Biochemist: The target is an antibiotic biosynthesis monooxygenase from Flavobacteriaceae, and the binder is a 120-residue nanobody.

Target sequence: MIMEIMVKFELSAQENHIENIKVFFEKILQDTRDFDGCTGAQVSRSEQNPDKIVLIEYWESDTHFQKYLDWRKQTGDFNTLGSMLTTDPDIQIFELITTA

Starting nanobody: QVQLQESGGGLVQAGGSLRLSCAASGSISSLDGTGWYRQAPGKQRELLASIFNNGDTLYADSVKDRFTISRDNAKNTVYLQINSLKPEDTAVYYCNSFTEKPSYTFKRYWGQGTQVTVSS

This is the structural model for those sequences.
């Protein structure tokens, strides 16, 4: 059985690039939502720690997510994001729990 | 392994210009991108501009009207043209190159820095 997943990216942004990160996600996030197997994507900024940004993505399977990541690496967008961070992204994958 | 060396800093009058150079010991076209940073005394290092392998560029809002990043792959060098300099631009300027590694991490290479001092 192929299980749906949620992927959480925790991002620590360089302070002088918060607006660049916002513009970046405005430009690319629709491509994420349109990618085969994506069922949602949202990016949010922590109110208490304004350098912290959380991206939540929903995928039909881990396989769909891994194909998407390979594509993002080839476009260079993942490298562009990485250049605006103080540390590497923290990426966690969760299996969606289905309730009746 | 990549080693980076900055040059082109110095003392300049306000309103002047400098071109900073970042020479690489390996091919810069094999890296995913190169950025210029600066650090003034008592301040955090800040990213000013980046140039990526595909040729795209990115600038901090504070400098986008005055600074231009460019690359010459034949010379293995990335440049930062810094125009209309102000005393608040006084800092050590660093170049940094990076490449993505497996597990979604980045290998980063730093130069030693070059001093830019802008007199009023």
């Amino acid at each position: 059985m192929i299980m749906e997943i949620m992927v959480k990216f925790e991002l620590s942004a360089q302070e002088n690039h918060i607006e660049n990160i916002k513009v970046f996600f405005e430009k690319i996030l629709q491509d994420t939502r349109d990618f085969d197997g994506c069922t949602g994507a949202q990016v949010s900024r922590s109110e208490q720690n304004p350098d912290k940004i959380v991206l939540i993505e929903y995928w039909e399977s881990d396989t769909h997510f891994q194909k998407y990541l390979d594509w993002r690496k080839q476009t260079g967008d993942f490298n562009t994001l990485g250049s605006m961070l103080t540390t590497d992204p923290d990426i966690q994958i969760f299996e969606l729990i289905t309730t009746a | 392994q990549v080693q980076l060396q900055e040059s082109g800093g110095g003392l300049v009058q306000a309103g002047g210009s400098l071109r900073l150079s970042c020479a690489a010991s390996g091919s810069i076209s094999s890296l995913d991108g190169t950025g210029w940073y600066r650090q003034a005394p008592g301040k955090q290092r800040e990213l000013l501009a980046s140039i990526f392998n595909n040729g795209d560029t990115l600038y901090a809002d504070s400098v986008k009207d005055r600074f231009t990043i460019s690359r010459d792959n034949a010379k293995n060098t990335v440049y930062l043209q810094i125009n209309s300099l102000k005393p608040e631009d006084t800092a050590v300027y660093y170049c940094n190159s990076f490449t993505e590694k497996p597990s979604y991490t980045f290998k980063r290479y730093w130069g030693q820095g070059t001093q830019v001092t802008v007199s009023s």

Where is the site?

Structural biologist: It covers the target's helical residues D77 to M84, the following loop with D88 and P89, a hydrophobic patch including F9, L69 and I91, and the stretch from Q14 to N20. All structures and binding outcomes here are computed, not measured. Numbering is sequential along each chain, with no antibody scheme.

Biochemist: After S50L in the nanobody, does predicted binding go down?

Structural biologist: Yes, it goes down. S50 in CDR2 only grazes the target's S83, and with leucine no reliable complex emerges. There may be too little room for a larger side chain.

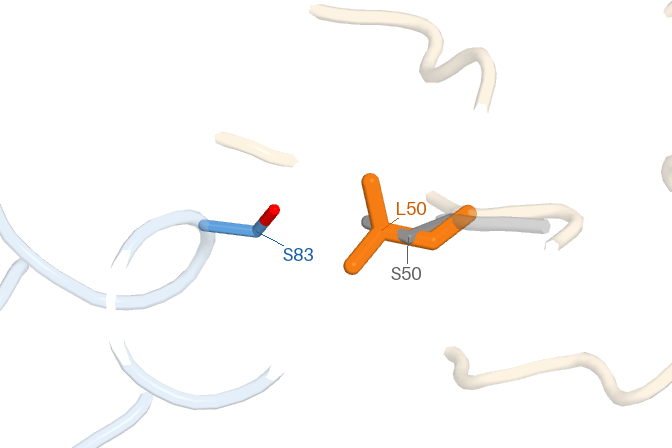
S50L beside target S83, with the old side chain gray, the new one orange and target residues blue. In every panel, a dashed line is a polar contact in that particular model; only those that persist from model to model count as bonds in the text.

Biochemist: Does S103P+F106W give better predicted affinity than the parent sequence?

Structural biologist: Yes, better affinity, so both CDR3 substitutions carry forward. Position 103 makes no lasting contact either way. W106 keeps phenylalanine's packing against target F78 and G82 and its backbone hydrogen bond to D88, while reaching P89 and hydrogen-bonding to N79. The larger indole with its NH donor plausibly helps, though proline could also stiffen the loop.

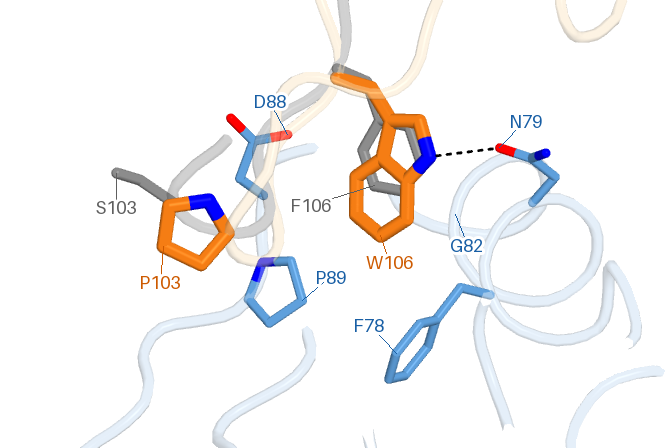
S103P+F106W with target F78, N79, G82, D88 and P89.

Biochemist: If F52Y+L58F were made, would binding suffer?

Structural biologist: Yes, predicted binding would suffer badly. In CDR2, F52 rests on target N79, T80 and S83, and L58 on H17, N20 and M84. The variant has no dependable placement. Both side chains grow, so crowding is possible.

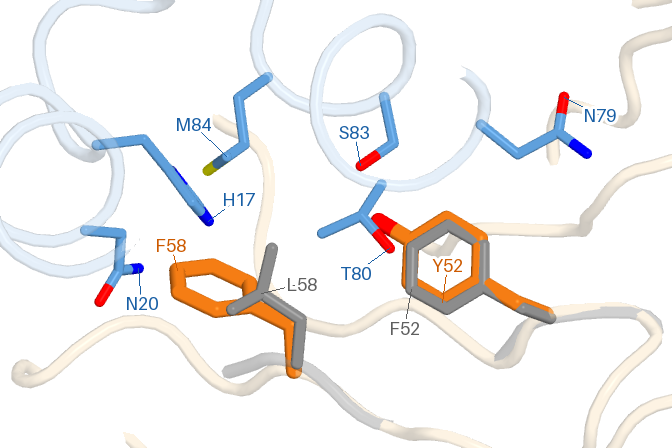
F52Y+L58F laid onto the parent's pose, with target H17, N20, N79, T80, S83 and M84.

Biochemist: In which direction should F52V+F98I+Y104R shift affinity?

Structural biologist: Downward; predicted affinity drops steeply, and the docking becomes uncertain. The nanobody's F52 and CDR3 residue F98 both cover target N79 and S83, while Y104 lies against L69 and I91. Three aromatic rings disappear and a charge arrives at a hydrophobic patch; any of these could hurt.

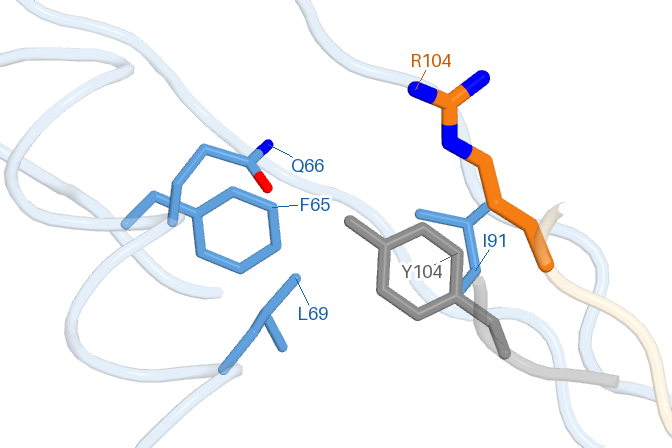
Y104R laid onto the parent's pose, with target F65, Q66, L69 and I91.

Biochemist: Is N53R+W106F predicted to bind worse than the parent sequence?

Structural biologist: Yes, far worse, with no trustworthy pose. N53 in CDR2 has no stable contact, and reverting W106 removes the indole that bonds to target N79. But the starting design docks with F106, so the bulky, charged arginine may contribute.

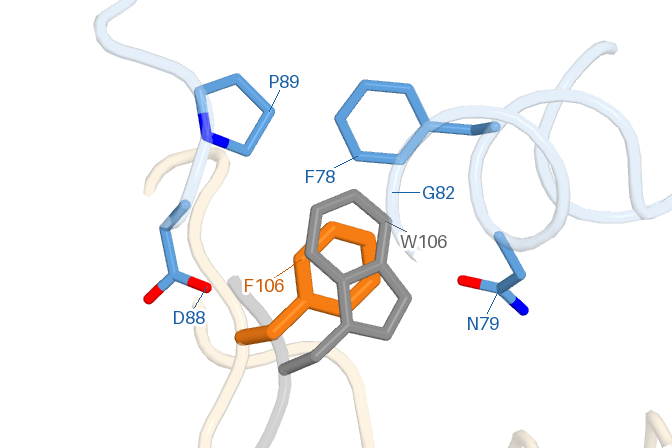
W106F with target F78, N79, G82, D88 and P89.

Biochemist: After D32T, does modelled binding fall?

Structural biologist: Yes, it falls. This CDR1 position touches target N79 with either residue, but nanobody F52 loses its N79 contact and W106 its backbone bond to target D88. Aspartate may help position the neighbouring loops.

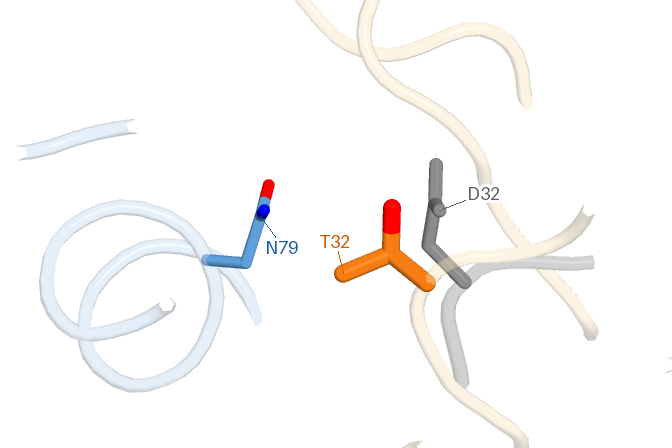
D32T beside target N79.

Biochemist: Does F52L+L58I+Y104F improve on the parent sequence's affinity?

Structural biologist: Yes, predicted affinity improves, and this becomes the parent sequence. F104 keeps tyrosine's contacts with target L69 and I91 and adds F9, F78 and P89, suggesting that the ring settles into the hydrophobic patch better without a hydroxyl. L52 retains target T80 but gives up N79 and S83 in this model, while I58 keeps N20 and M84 and leaves H17. This variant alone cannot apportion the credit.

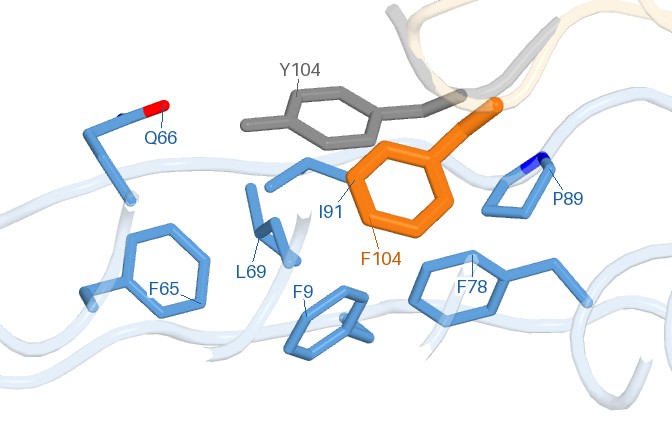
Y104F with target F9, F65, Q66, L69, F78, P89 and I91.

Biochemist: Would binding suffer with T34H+T105S?

Structural biologist: No, it is predicted to improve, and both substitutions stay. In CDR3, T105 leans on target D88, whereas S105 hydrogen-bonds to it, a natural pairing of hydroxyl and carboxylate. Position 34 in CDR1 has no persistent contact before or after, although histidine might help indirectly.

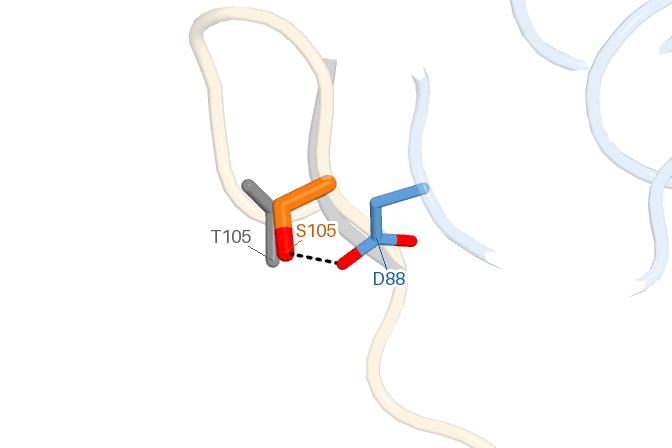
T105S beside target D88.

Biochemist: Which way does L52T+E100D move affinity?

Structural biologist: Downward; a large drop is predicted, without a settled pose. In the current parent sequence, L52 packs against target N79 and T80, while E100 in CDR3 just brushes K73, F78 and N79. Threonine offers less hydrophobic surface and aspartate less reach, and either could matter.

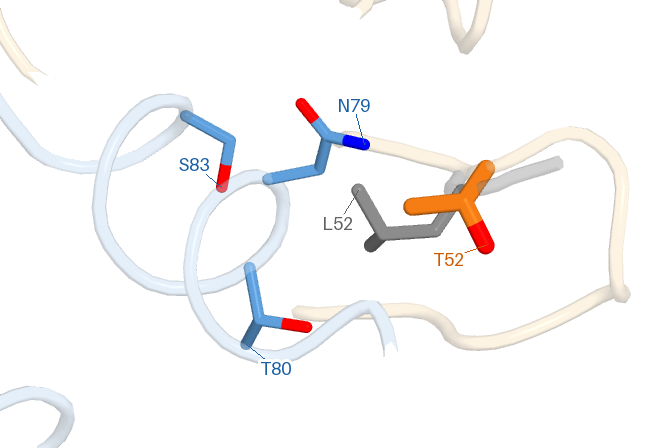
L52T laid onto the parent's pose, with target N79, T80 and S83.

Biochemist: Is the S50K+S105V variant expected to bind worse?

Structural biologist: Yes, much worse, and its placement is unreliable. Valine cannot make S105's hydroxyl bond to target D88, and lysine puts a long, charged chain where S50 skims target S83. That fits the crowding suggested by S50L, without proving it.

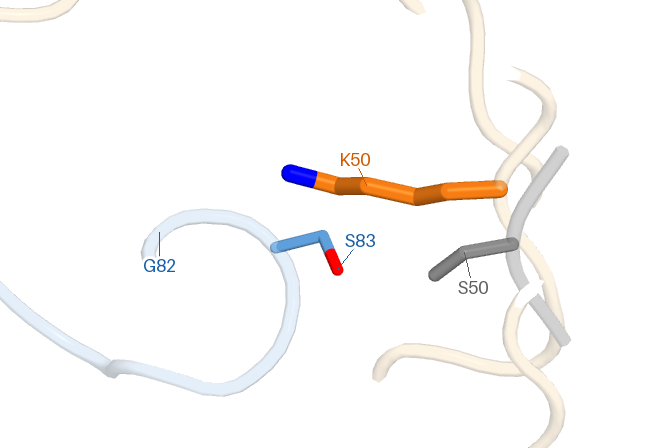
S50K with target G82 and S83.

Biochemist: After Y59W+F98V, does computed binding go down?

Structural biologist: Yes, a long way. Y59 in CDR2 makes a backbone hydrogen bond to target N20, which W59 scarcely reaches, and neighbouring I58 loses N20 too. V98 gives up phenylalanine's packing on target N79 and S83, probably because it is too short. Two parts of the interface lose contact together.

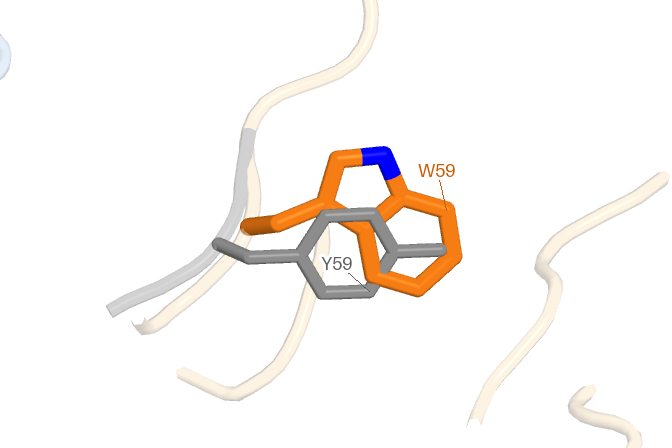
Y59W, with no target residue close enough to be drawn.

Biochemist: Does I58S+F98Q give better affinity than the parent sequence?

Structural biologist: No, far poorer predicted affinity, with no convincing complex. I58 normally meets target N20 and M84, and F98 meets N79 and S83. Making both polar presumably sacrifices hydrophobic packing.

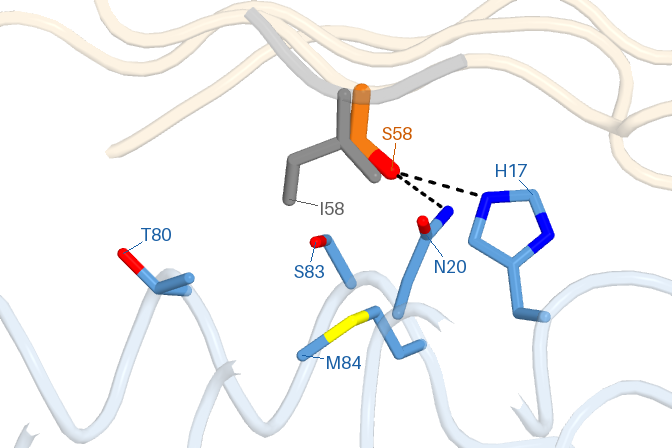
I58S with target H17, N20, T80, S83 and M84.

Biochemist: If F98L+W106I were made, would binding suffer?

Structural biologist: Yes, severely in the prediction, which finds no clear pose. F98 covers target N79 and S83, while W106 spans F78, G82 and P89 and bonds to N79. Both replacements are hydrophobic, so the loss may lie in shape, reach or the missing indole donor.

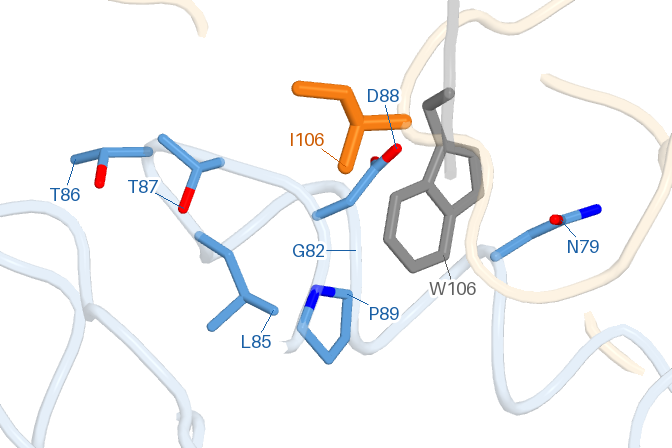
W106I with target N79, G82 and L85 through P89.

Biochemist: What direction do you predict for affinity with L52F?

Structural biologist: Downward; affinity is expected to drop. Phenylalanine keeps leucine's contacts with target N79 and T80 and adds S83, so the contacts don't explain the loss. This reversal does isolate a preference for leucine, perhaps because it fits the helix more comfortably.

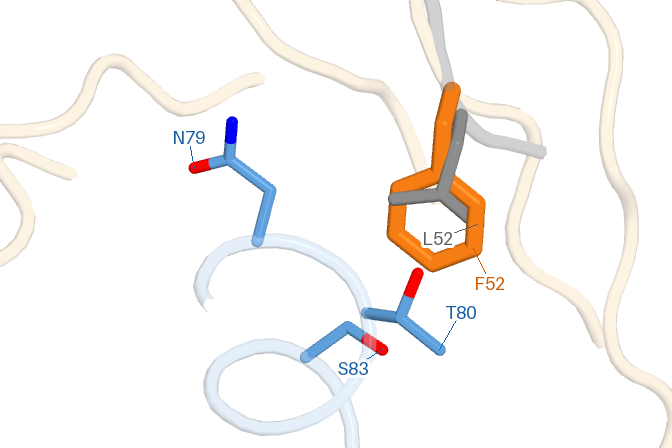
L52F with target N79, T80 and S83.

Biochemist: Is G33A+T99K+E100Q worse at binding than the parent sequence?

Structural biologist: No, it is predicted to be about equivalent, and the parent sequence stays. Positions 33 in CDR1 and 99 in CDR3 make no consistent contact either way. Q100 packs against target N79, which E100 only brushes, and nanobody F98 gains target G82. The negative charge at 100 seems dispensable in this combination.

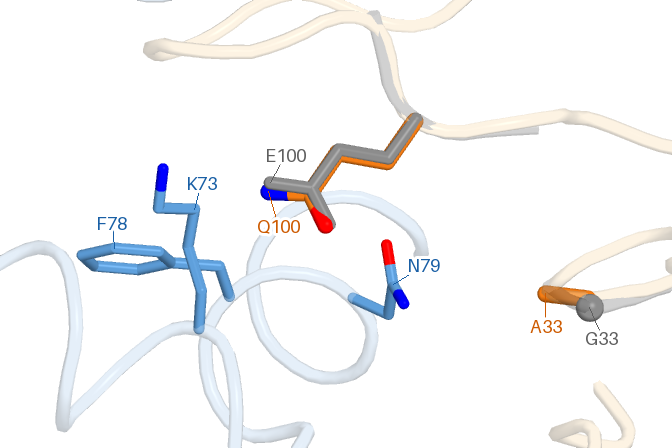
G33A+E100Q with target K73, F78 and N79.

Biochemist: After F98Y, does predicted binding decline?

Structural biologist: Yes, sharply. Tyrosine keeps the contact with target S83 but loses N79. Only a hydroxyl is added, so I infer that it either displaces the ring or is buried without a good partner.

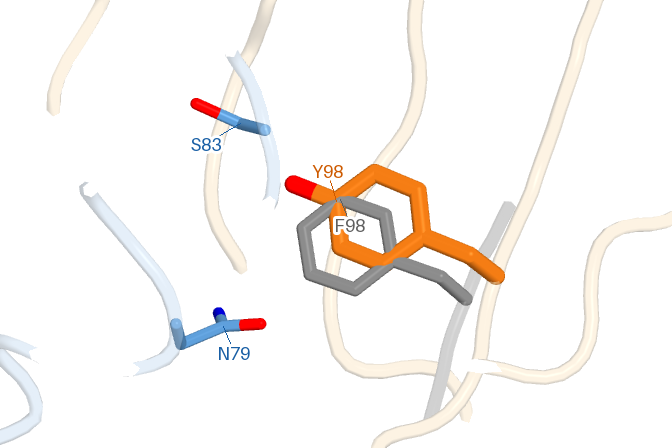
F98Y with target N79 and S83.

Biochemist: Does F98M give better affinity than the parent sequence?

Structural biologist: Yes, better predicted affinity, and it is kept. Methionine retains target N79 and S83 and adds G82; its flexible, unbranched chain may follow the helix more closely than a rigid ring. Elsewhere, nanobody Y37 gains a hydrogen bond to target Q14, and nanobody D56 gains one to T80, although it also approaches the target's like-charged D77.

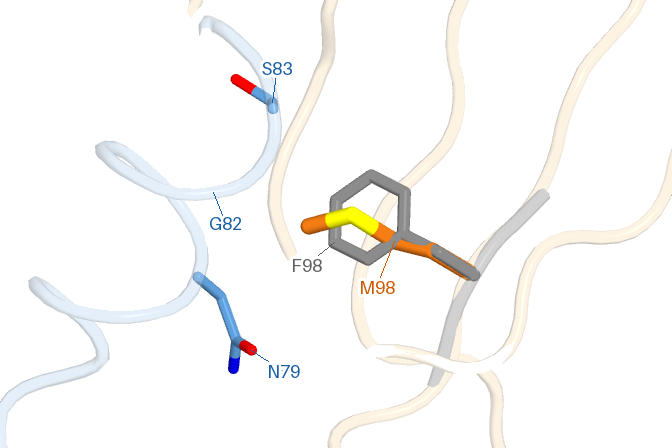
F98M with target N79, G82 and S83.

Biochemist: Which design is best overall?

Structural biologist: The one carrying T34H+F52L+L58I+F98M+S103P+Y104F+T105S+F106W. It is predicted to bind far better than the start, with a confidently modelled interface.

Final sequence: QVQLQESGGGLVQAGGSLRLSCAASGSISSLDGHGWYRQAPGKQRELLASILNNGDTIYADSVKDRFTISRDNAKNTVYLQINSLKPEDTAVYYCNSMTEKPPFSWKRYWGQGTQVTVSS

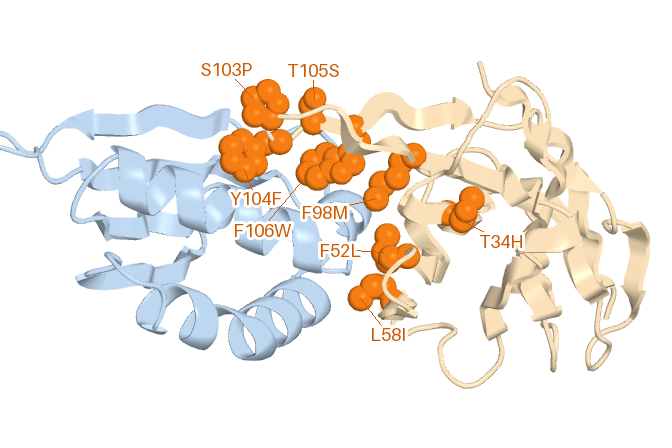
The whole final complex, with the target pale blue, the nanobody pale orange and side chains that differ from the start as orange spheres.

Biochemist: What does this target want from a binder?

Structural biologist: The predictions favor closely fitted hydrophobic side chains, edged by hydrogen bonds. In CDR3, that means flexible methionine at 98 against target N79, G82 and S83, phenylalanine at 104 in the patch around F9, L69 and I91, and tryptophan at 106 across F78, G82 and P89, with its bond to N79. Serine at 105 offers a small hydroxyl partner for target D88.

In CDR2, they favor aliphatic L52 and I58 against target T80 and M84, and a small residue at 50. They also favor keeping D32 in CDR1. Hydrogen bonds from nanobody Y37, Y59 and R108 to target Q14, N20 and G82 border the interface. Among the retained substitutions, only those at 52 and 98 are supported by single changes; the others succeed in groups.

The predictions argue against leucine at 50, threonine at 32, phenylalanine at 52 and especially tyrosine at 98. Combinations that put polar residues at 52 or 58, branched aliphatic or polar residues at 98, a charge at 50 or 104, or a smaller side chain at 106 also fare poorly, though the blame there cannot be pinned on one substitution.